Side-chain changes in a nanobody against Brucella glutaredoxin

The surface that this nanobody covers on Brucella glutaredoxin has two neighboring parts: the side and end of a helix, and a strand with the loops that flank it. Charged and nonpolar side chains lie close together across both. All effects on binding described here, like the structures behind them, are predicted by computation and have not been measured.

Target sequence: MTHTSTPHILIYTTPTCPDCHALKRWLSEQGLSYEERDLSEPEIAEEAKARTGVRVAPITIVGSEIFYGTFVRQKPGLLKALGLNDGL

Starting nanobody: EVQLVESGGGLVQPGGSLTLSCAASGSTSSIGHMAWYRQAPGKKRELVAGIYGDGGTDYMDSVKGRFTISRDNAKNSVYLQMNSLRAEDTAVYYCAAFVPLPDRIRAYWGQGTLVTVSS

The predicted pose of the binder on its target:
């Protein structure tokens, strides 16, 4: 298997959320691009609920996987979903 | 695992109606909520309507008043009633099921059913 692709990553965040900052920093450190939407906007909050059933930042969507909760709680699943080395 | 099969798509004239069905099988007791999405040619997949475990529903603005999502838990099925169809509603419609896990939500997708609205 020699084919590789970059998955589309969508995140829902708020401006003052420490775990959102941790998530974004980590994604950047991995060299990963992402689309960001601001959950503090009412229309975006409704979109997130309709799309995921979750309203609390941060929310990370990678393909079929929807991660929520603190960045520390999301990270193990994100490593697997993104095909990153989790040998640490 | 959850498998989803959509049906009910077809060709319809503007102003017409269609009912889409989505049958779920497999580990269906684990499903938290379900939704319909659509993808028009050359566009990204977008949410159309969602239905939650408490019976609550949400709709995108462009379909409010025209589309109704409903669920039959005994049949593990979700439906989308589409009325007053417009050319802009032409798309492949996908059913999605969302399974809550301790640290994530897993989405399952059907293969899609084509809706074409053409005069």
């Amino acid at each position: 298997m020699t084919h590789t692709s970059t998955p589309h990553i969508l995140i829902y965040t708020t401006p003052t959320c420490p775990d959102c900052h941790a998530l974004k920093r980590w994604l950047s450190e991995q060299g990963l691009s992402y689309e960001e939407r601001d959950l503090s906007e009412p229309e975006i909050a409704e979109e997130a609920k309709a799309r995921t059933g979750v309203r609390v930042a941060p929310i990370t969507i990678v393909g079929s996987e929807i991660f929520y909760g603190t960045f520390v709680r999301q990270k193990p699943g994100l490593l697997k979903a993104l095909g990153l080395n989790d040998g640490l | 695992e959850v498998q989803l099969v959509e049906s009910g798509g077809g060709l319809v004239q503007p102003g017409g109606s269609l009912t889409l069905s989505c049958a779920a099988s497999g580990s269906t007791s684990s499903i938290g909520h379900m939704a319909w999405y659509r993808q028009a040619p050359g566009k990204k997949r977008e949410l159309v309507a969602g239905i939650y475990g408490d019976g609550g529903t949400d709709y995108m603005d462009s379909v409010k008043g025209r589309f109704t999502i409903s669920r039959d838990n005994a049949k593990n099925s979700v439906y989308l009633q589409m009325n007053s169809l417009r050319a802009e509603d032409t798309a492949v419609y996908y059913c999605a099921a969302f399974v809550p896990l301790p640290d994530r939500i897993r989405a399952y997708w059907g293969q899609g059913t084509l809706v074409t609205v053409s005069s």

Residues are numbered sequentially along each chain, without an antibody numbering scheme. In the starting design, binder H33 in CDR1 rests against target T52, while framework L47 and the CDR2 residues Y52 and D58 gather around target A50 on the helix. CDR3 follows the target strand, with binder I105 and A107 forming backbone hydrogen bonds to target I66 and S64. Binder R104 and R106 both form salt bridges with target E65. Each design is made from the running best and compared with it, beginning with this one.

The first design carries P102→Y/R104→F in CDR3 and is computed to be unfavorable. Binder P102 only grazes target Y68 and R73, whereas R104 pairs with target E65 and lies against F67. Phenylalanine cannot make that salt bridge, which may explain the loss, but the variant has no reliable pose and the two changes cannot be separated.

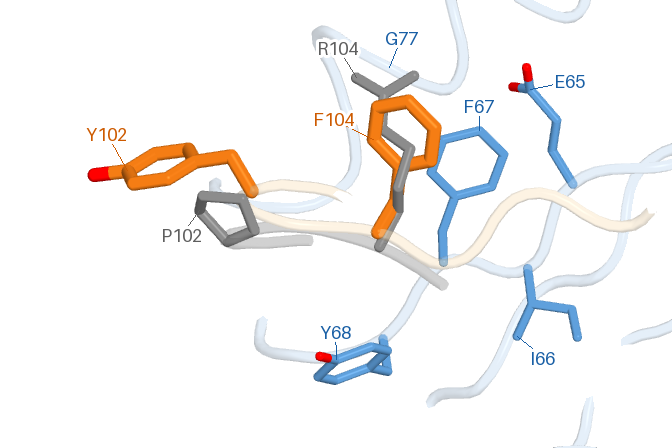
R104→F/P102→Y near target E65, F67 and Y68, with old side chains in gray, new ones in orange and target residues in blue. Only one of the repeated predictions is pictured each time, with dashes for its possible hydrogen bonds; the description keeps to bonds found in a majority of the models.

F98→Y/A107→S, also in CDR3, is superior by the score and becomes the running best. Tyrosine keeps the contact that phenylalanine has with target I66 and also reaches target R51. Serine retains the backbone pairing with target S64 and adds a hydrogen bond from its hydroxyl to the backbone of that residue. Either change could account for the gain, which comes even though binder D58 now sits near the like charge of target E46.

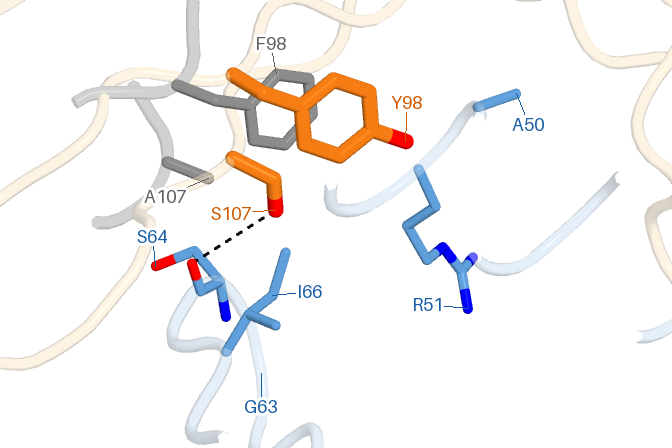
F98→Y/A107→S with target R51, S64 and I66.

Y98→L is computed to be favorable, so the running best now carries L98 and S107. The tyrosine contacts with target R51 and I66 give way to leucine against target T52, at the end of the helix. Binder H33 loses its own contact with T52, and binder D58 is no longer close to target E46. A compact aliphatic side chain may fit here better than a ring, and relief of the charge repulsion may also help.

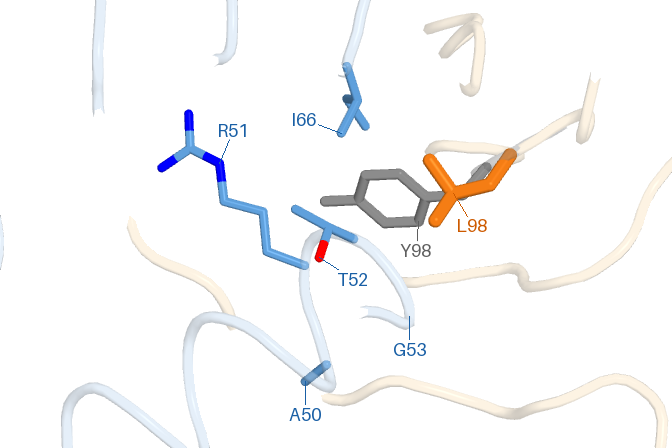
Y98→L among target R51, T52 and I66.

Shortening a CDR3 side chain with I105→V gives a design that is inferior by the score. Valine preserves the backbone hydrogen bond and the packing with target I66, but it no longer reaches target Y68. That missing nonpolar contact is the likely cost of removing one carbon, and isoleucine stays.

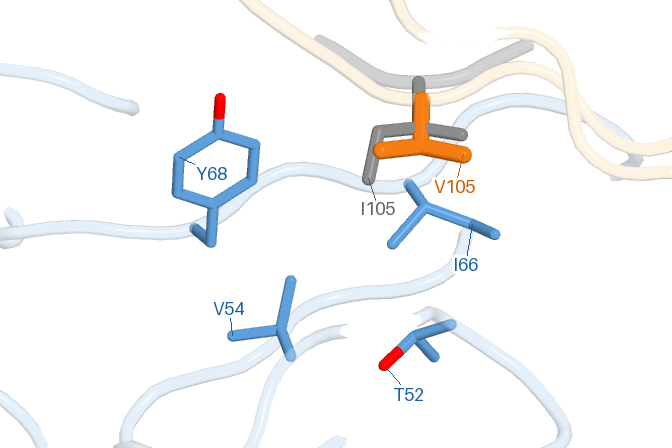
I105→V beside target I66 and Y68.

The CDR3 change D103→E is computed to be unfavorable. Aspartate hardly meets target F67, while the longer glutamate forms a salt bridge with target R73. Elsewhere, binder R106 loses its packing against target E65, and binder D58 again approaches target E46. These shifts may outweigh the new ion pair, since salt bridges exposed to water often contribute little.

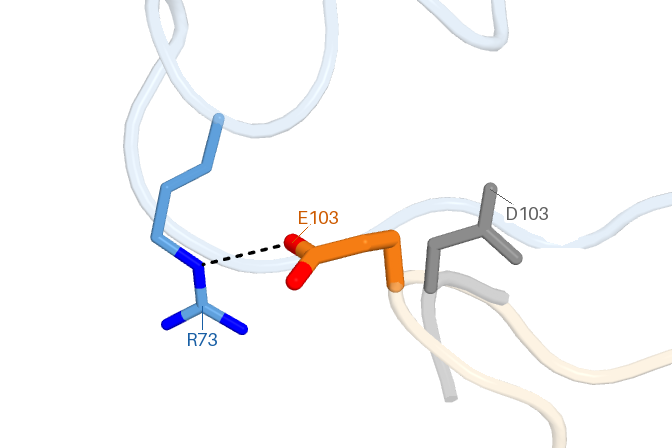
D103→E with target R73.

With L98→H/S107→H, the design is far inferior by the score. It gives up the leucine against target T52 and the serine hydroxyl that bonds to target S64. No dependable pose emerges, so the histidine contacts are unknown. A polar ring could be a poor fit at either site or at both.

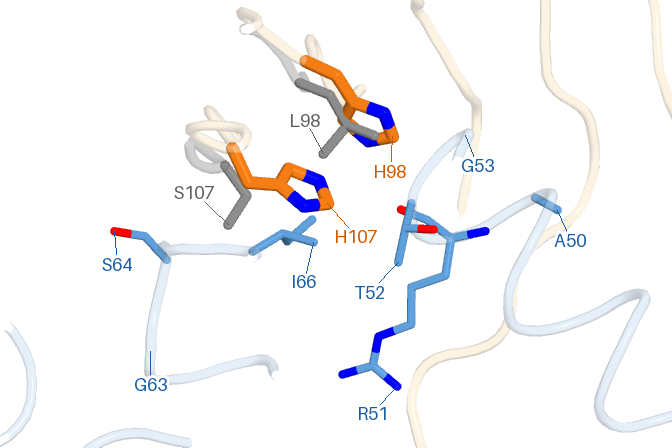
L98→H/S107→H near target T52, S64 and I66.

R106→K leaves the score essentially unchanged, and the running best keeps arginine. In CDR3, R106 lies along target E65 and forms a salt bridge with it, whereas lysine hydrogen-bonds to neighboring target S64. One polar contact can apparently substitute for another here.

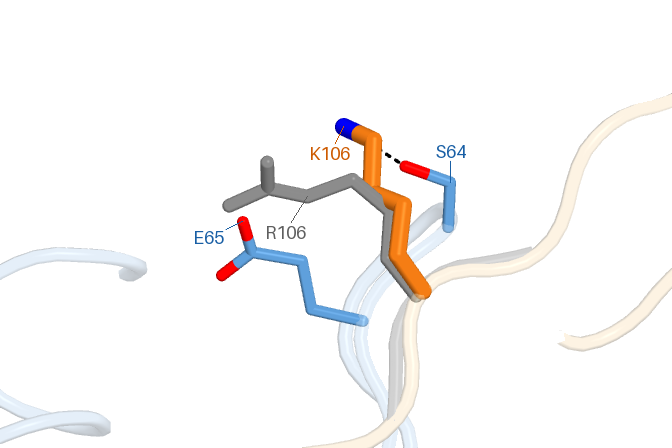
R106→K beside target S64 and E65.

At the end of CDR1, A35→F is computed to be strongly unfavorable. Alanine makes only a glancing contact with target A50, and the phenylalanine variant cannot be placed with confidence. One plausible reading is that the ring crowds the helix or the surrounding binder residues. A light contact does not necessarily mean there is room to fill.

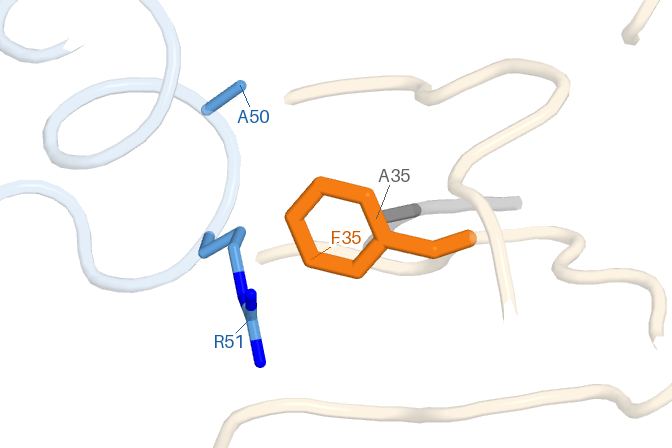
A35→F near target A50 and R51.

Y52→M/L98→Q changes CDR2 and CDR3 together and is inferior by the score. Binder Y52 covers target K49 and A50, but methionine only brushes K49. Glutamine contacts target T52 and I66 and hydrogen-bonds to the backbone of target R51. Binder D58 gains a salt bridge with target K49 and binder R104 gains packing against target E65, while the S107 side chain loses its bond to target S64. The new contacts seem not to repay those lost, though neither change can be blamed alone.

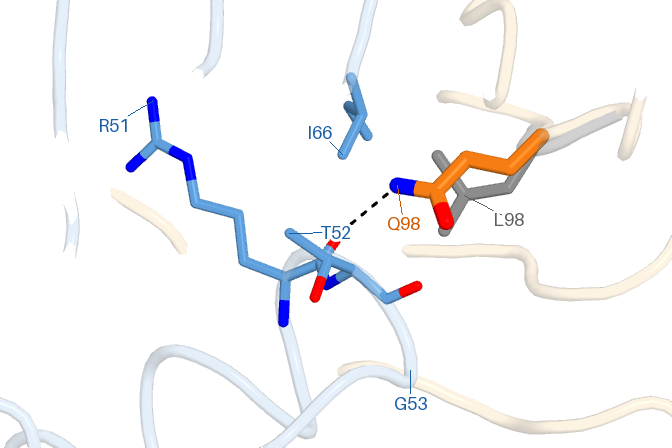
L98→Q with target R51, T52 and I66.

R106→N is computed to be unfavorable by a wide margin. The salt bridge and packing with target E65 disappear, and asparagine scarcely reaches either S64 or E65. Binder H33 and Y52 gain contacts with target A50, without rescuing the design. Since lysine is tolerated, the likely requirement is enough reach to make a polar contact with this part of the target.

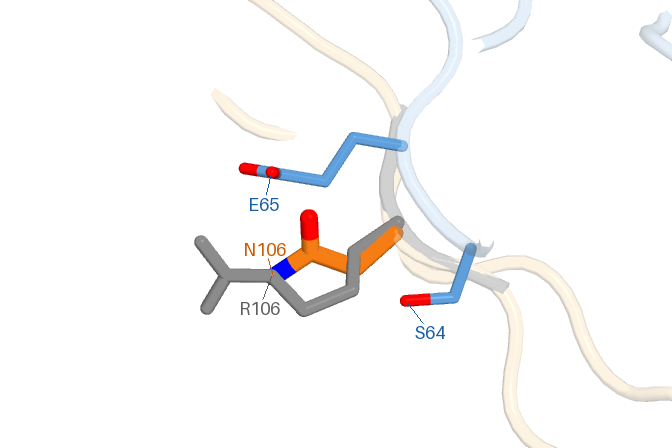
R106→N beside target S64 and E65.

The pair Y52→M/L98→H is far inferior by the score. Methionine now lies against target K49 and G53 instead of K49 and A50, and binder D58 picks up contact with A50. Histidine bonds to the backbone of target R51 but lacks the leucine's packing against target T52. The earlier methionine design differs only in having glutamine at binder position 98, keeps the T52 contact and loses less, which suggests that histidine suits this site poorly.

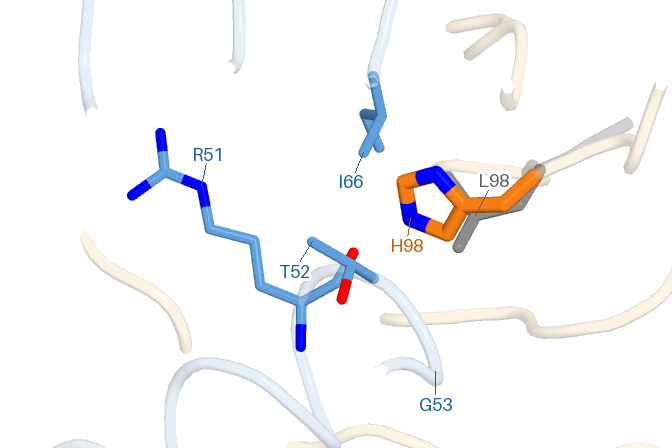
L98→H among target R51, T52 and G53.

On its own, R104→W is computed to be strongly unfavorable. Arginine offers a positive charge to target E65 while also resting against target F67. Tryptophan could in principle pack there, but it has no charge and is much wider. The variant has no trustworthy pose, so loss of the salt bridge and crowding both remain possible explanations.

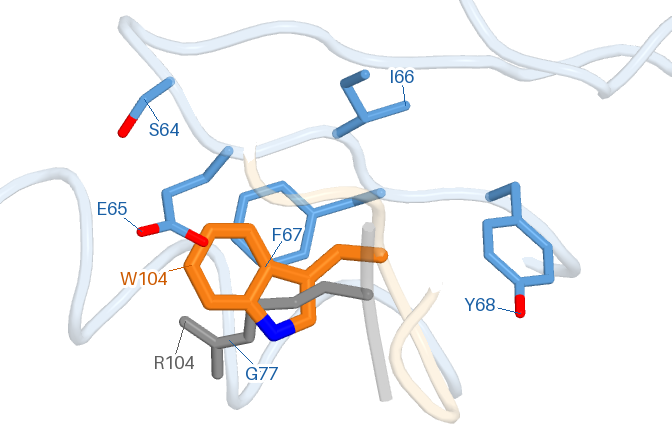
R104→W laid onto the earlier design's pose, near target E65 and F67.

L101→R, in CDR3, is inferior by the score. Both side chains only skim target Y68, and the contacts at this position do not explain the result. Binder R106 does lose its packing against target E65, so an indirect effect on the loop is possible.

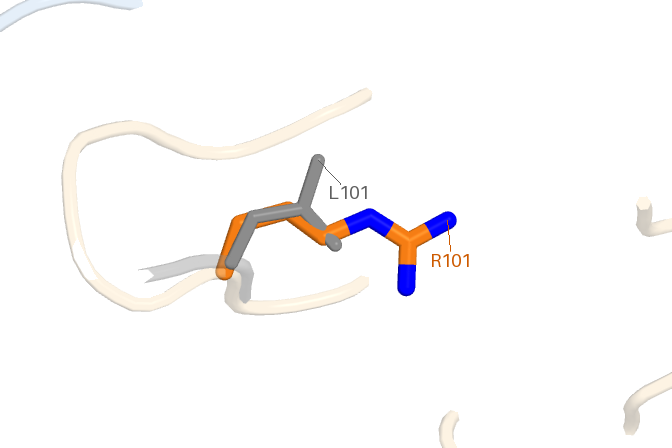
L101→R, with no target residue close enough to be drawn.

L101→Y/R106→H is computed to be about neutral and is not carried forward. Tyrosine, like leucine, makes little contact with target Y68. Histidine keeps the packing against target E65 and replaces the salt bridge with a hydrogen bond. Although the two changes could offset each other, the result fits the idea that binder position 106 accepts several kinds of polar contact.

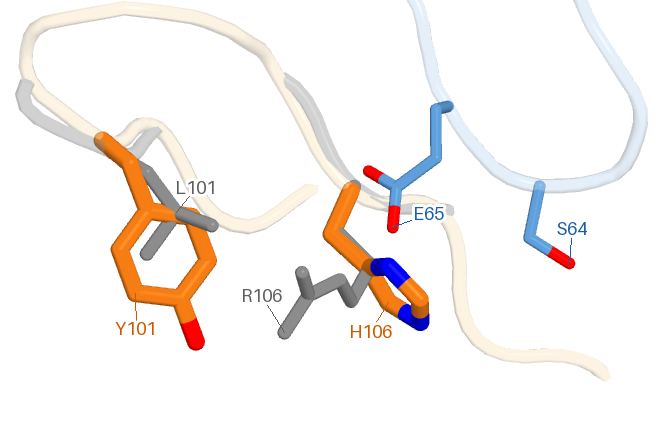
R106→H/L101→Y with target S64 and E65.

I105→Y produces a design that is far inferior by the score. Isoleucine fits against target I66 and Y68 while its backbone pairs with I66. The tyrosine variant yields no convincing pose. Its long ring may be too large for a place where the two backbones must come close.

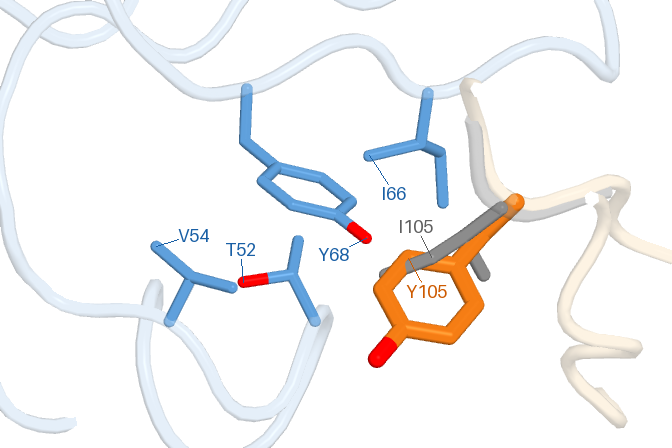
I105→Y among target T52, V54, I66 and Y68.

The isomer swap L98→I is computed to be strongly unfavorable. Both side chains touch target T52, and binder D58 even gains a salt bridge with target K49, so the contacts do not account for the drop. Isoleucine branches closer to the backbone than leucine does, and that shape may disturb the base of CDR3.

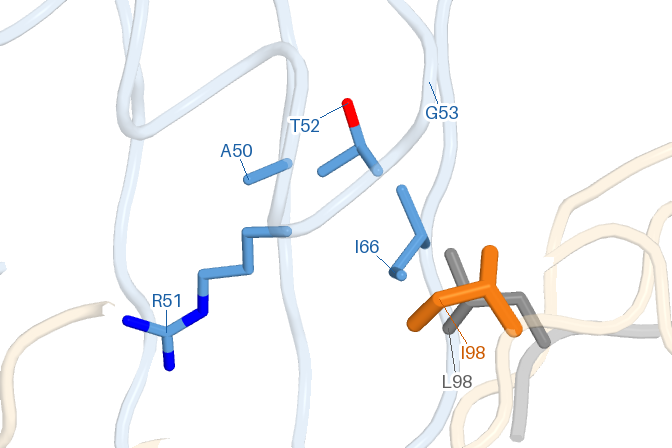
L98→I near target R51, T52 and I66.

I105→L is roughly level by the score, and the running best retains isoleucine. Leucine preserves the backbone bond to target I66 and the packing with I66 and Y68, and it also reaches target T52. Binder H33 gains contacts with target A50 and T52, and binder Y52 bonds to the backbone of target K49. These additions bring no clear benefit, which suggests that either isomer fills the site adequately.

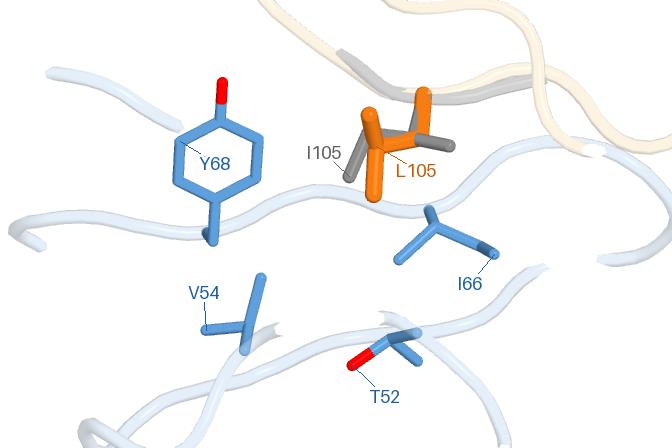
I105→L with target T52, I66 and Y68.

In CDR2, D58→Y is computed to be strongly favorable and becomes the running best. Aspartate has only marginal contact with target K49 and A50, whereas tyrosine lies across target E46, E47 and A50. The ring can cover the alanine and the nonpolar stems of the glutamates. The change also removes a negative charge beside an acidic stretch of helix, and both effects probably contribute.

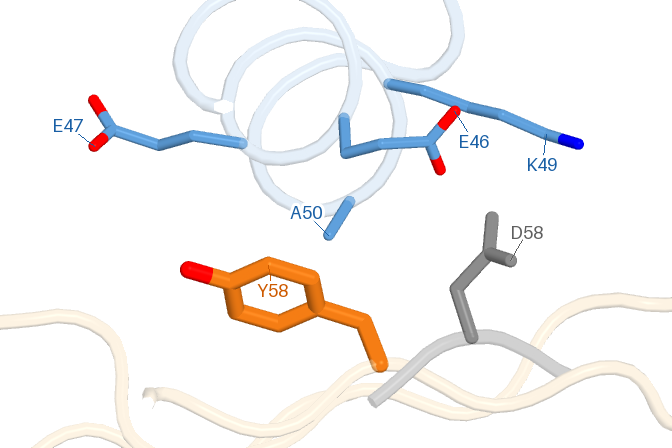
D58→Y beside target E46, E47, K49 and A50.

The best design overall carries D58→Y/F98→L/A107→S relative to the start. It is far superior to the start by the score, and its interface is predicted with confidence.

Final sequence: EVQLVESGGGLVQPGGSLTLSCAASGSTSSIGHMAWYRQAPGKKRELVAGIYGDGGTYYMDSVKGRFTISRDNAKNSVYLQMNSLRAEDTAVYYCAALVPLPDRIRSYWGQGTLVTVSS

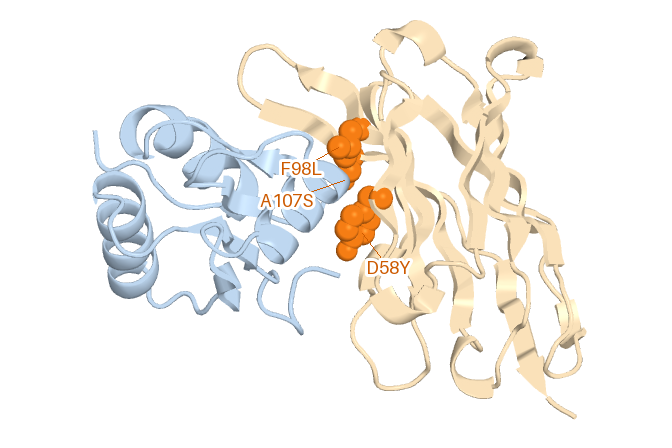
The whole final complex, with the target in pale blue, the binder in pale orange and the side chains that differ from the start as orange spheres.

Along the target helix, the predictions favor uncharged side chains that pack closely. Tyrosine at binder position 58 covers target E46, E47 and A50, with binder Y52 and L47 also meeting A50. At binder position 98, leucine against target T52 is preferred to tyrosine and strongly preferred to isoleucine, and the designs containing glutamine or histidine there all fall behind.

Along the target strand, the predictions favor backbone pairing through binder positions 105 and 107. Position 105 calls for isoleucine or leucine, long enough to reach target Y68. Serine at 107 adds a hydrogen bond, although its separate contribution is untested. Around target E65, the favored arrangement is arginine at binder position 104 and a polar side chain with sufficient reach at 106, such as arginine, lysine or perhaps histidine. For the best predicted binding, avoid large aromatic rings at binder positions 35, 104 and 105, side chains as short as valine at 105 or asparagine at 106, and aspartate at 58 beside the target's glutamates.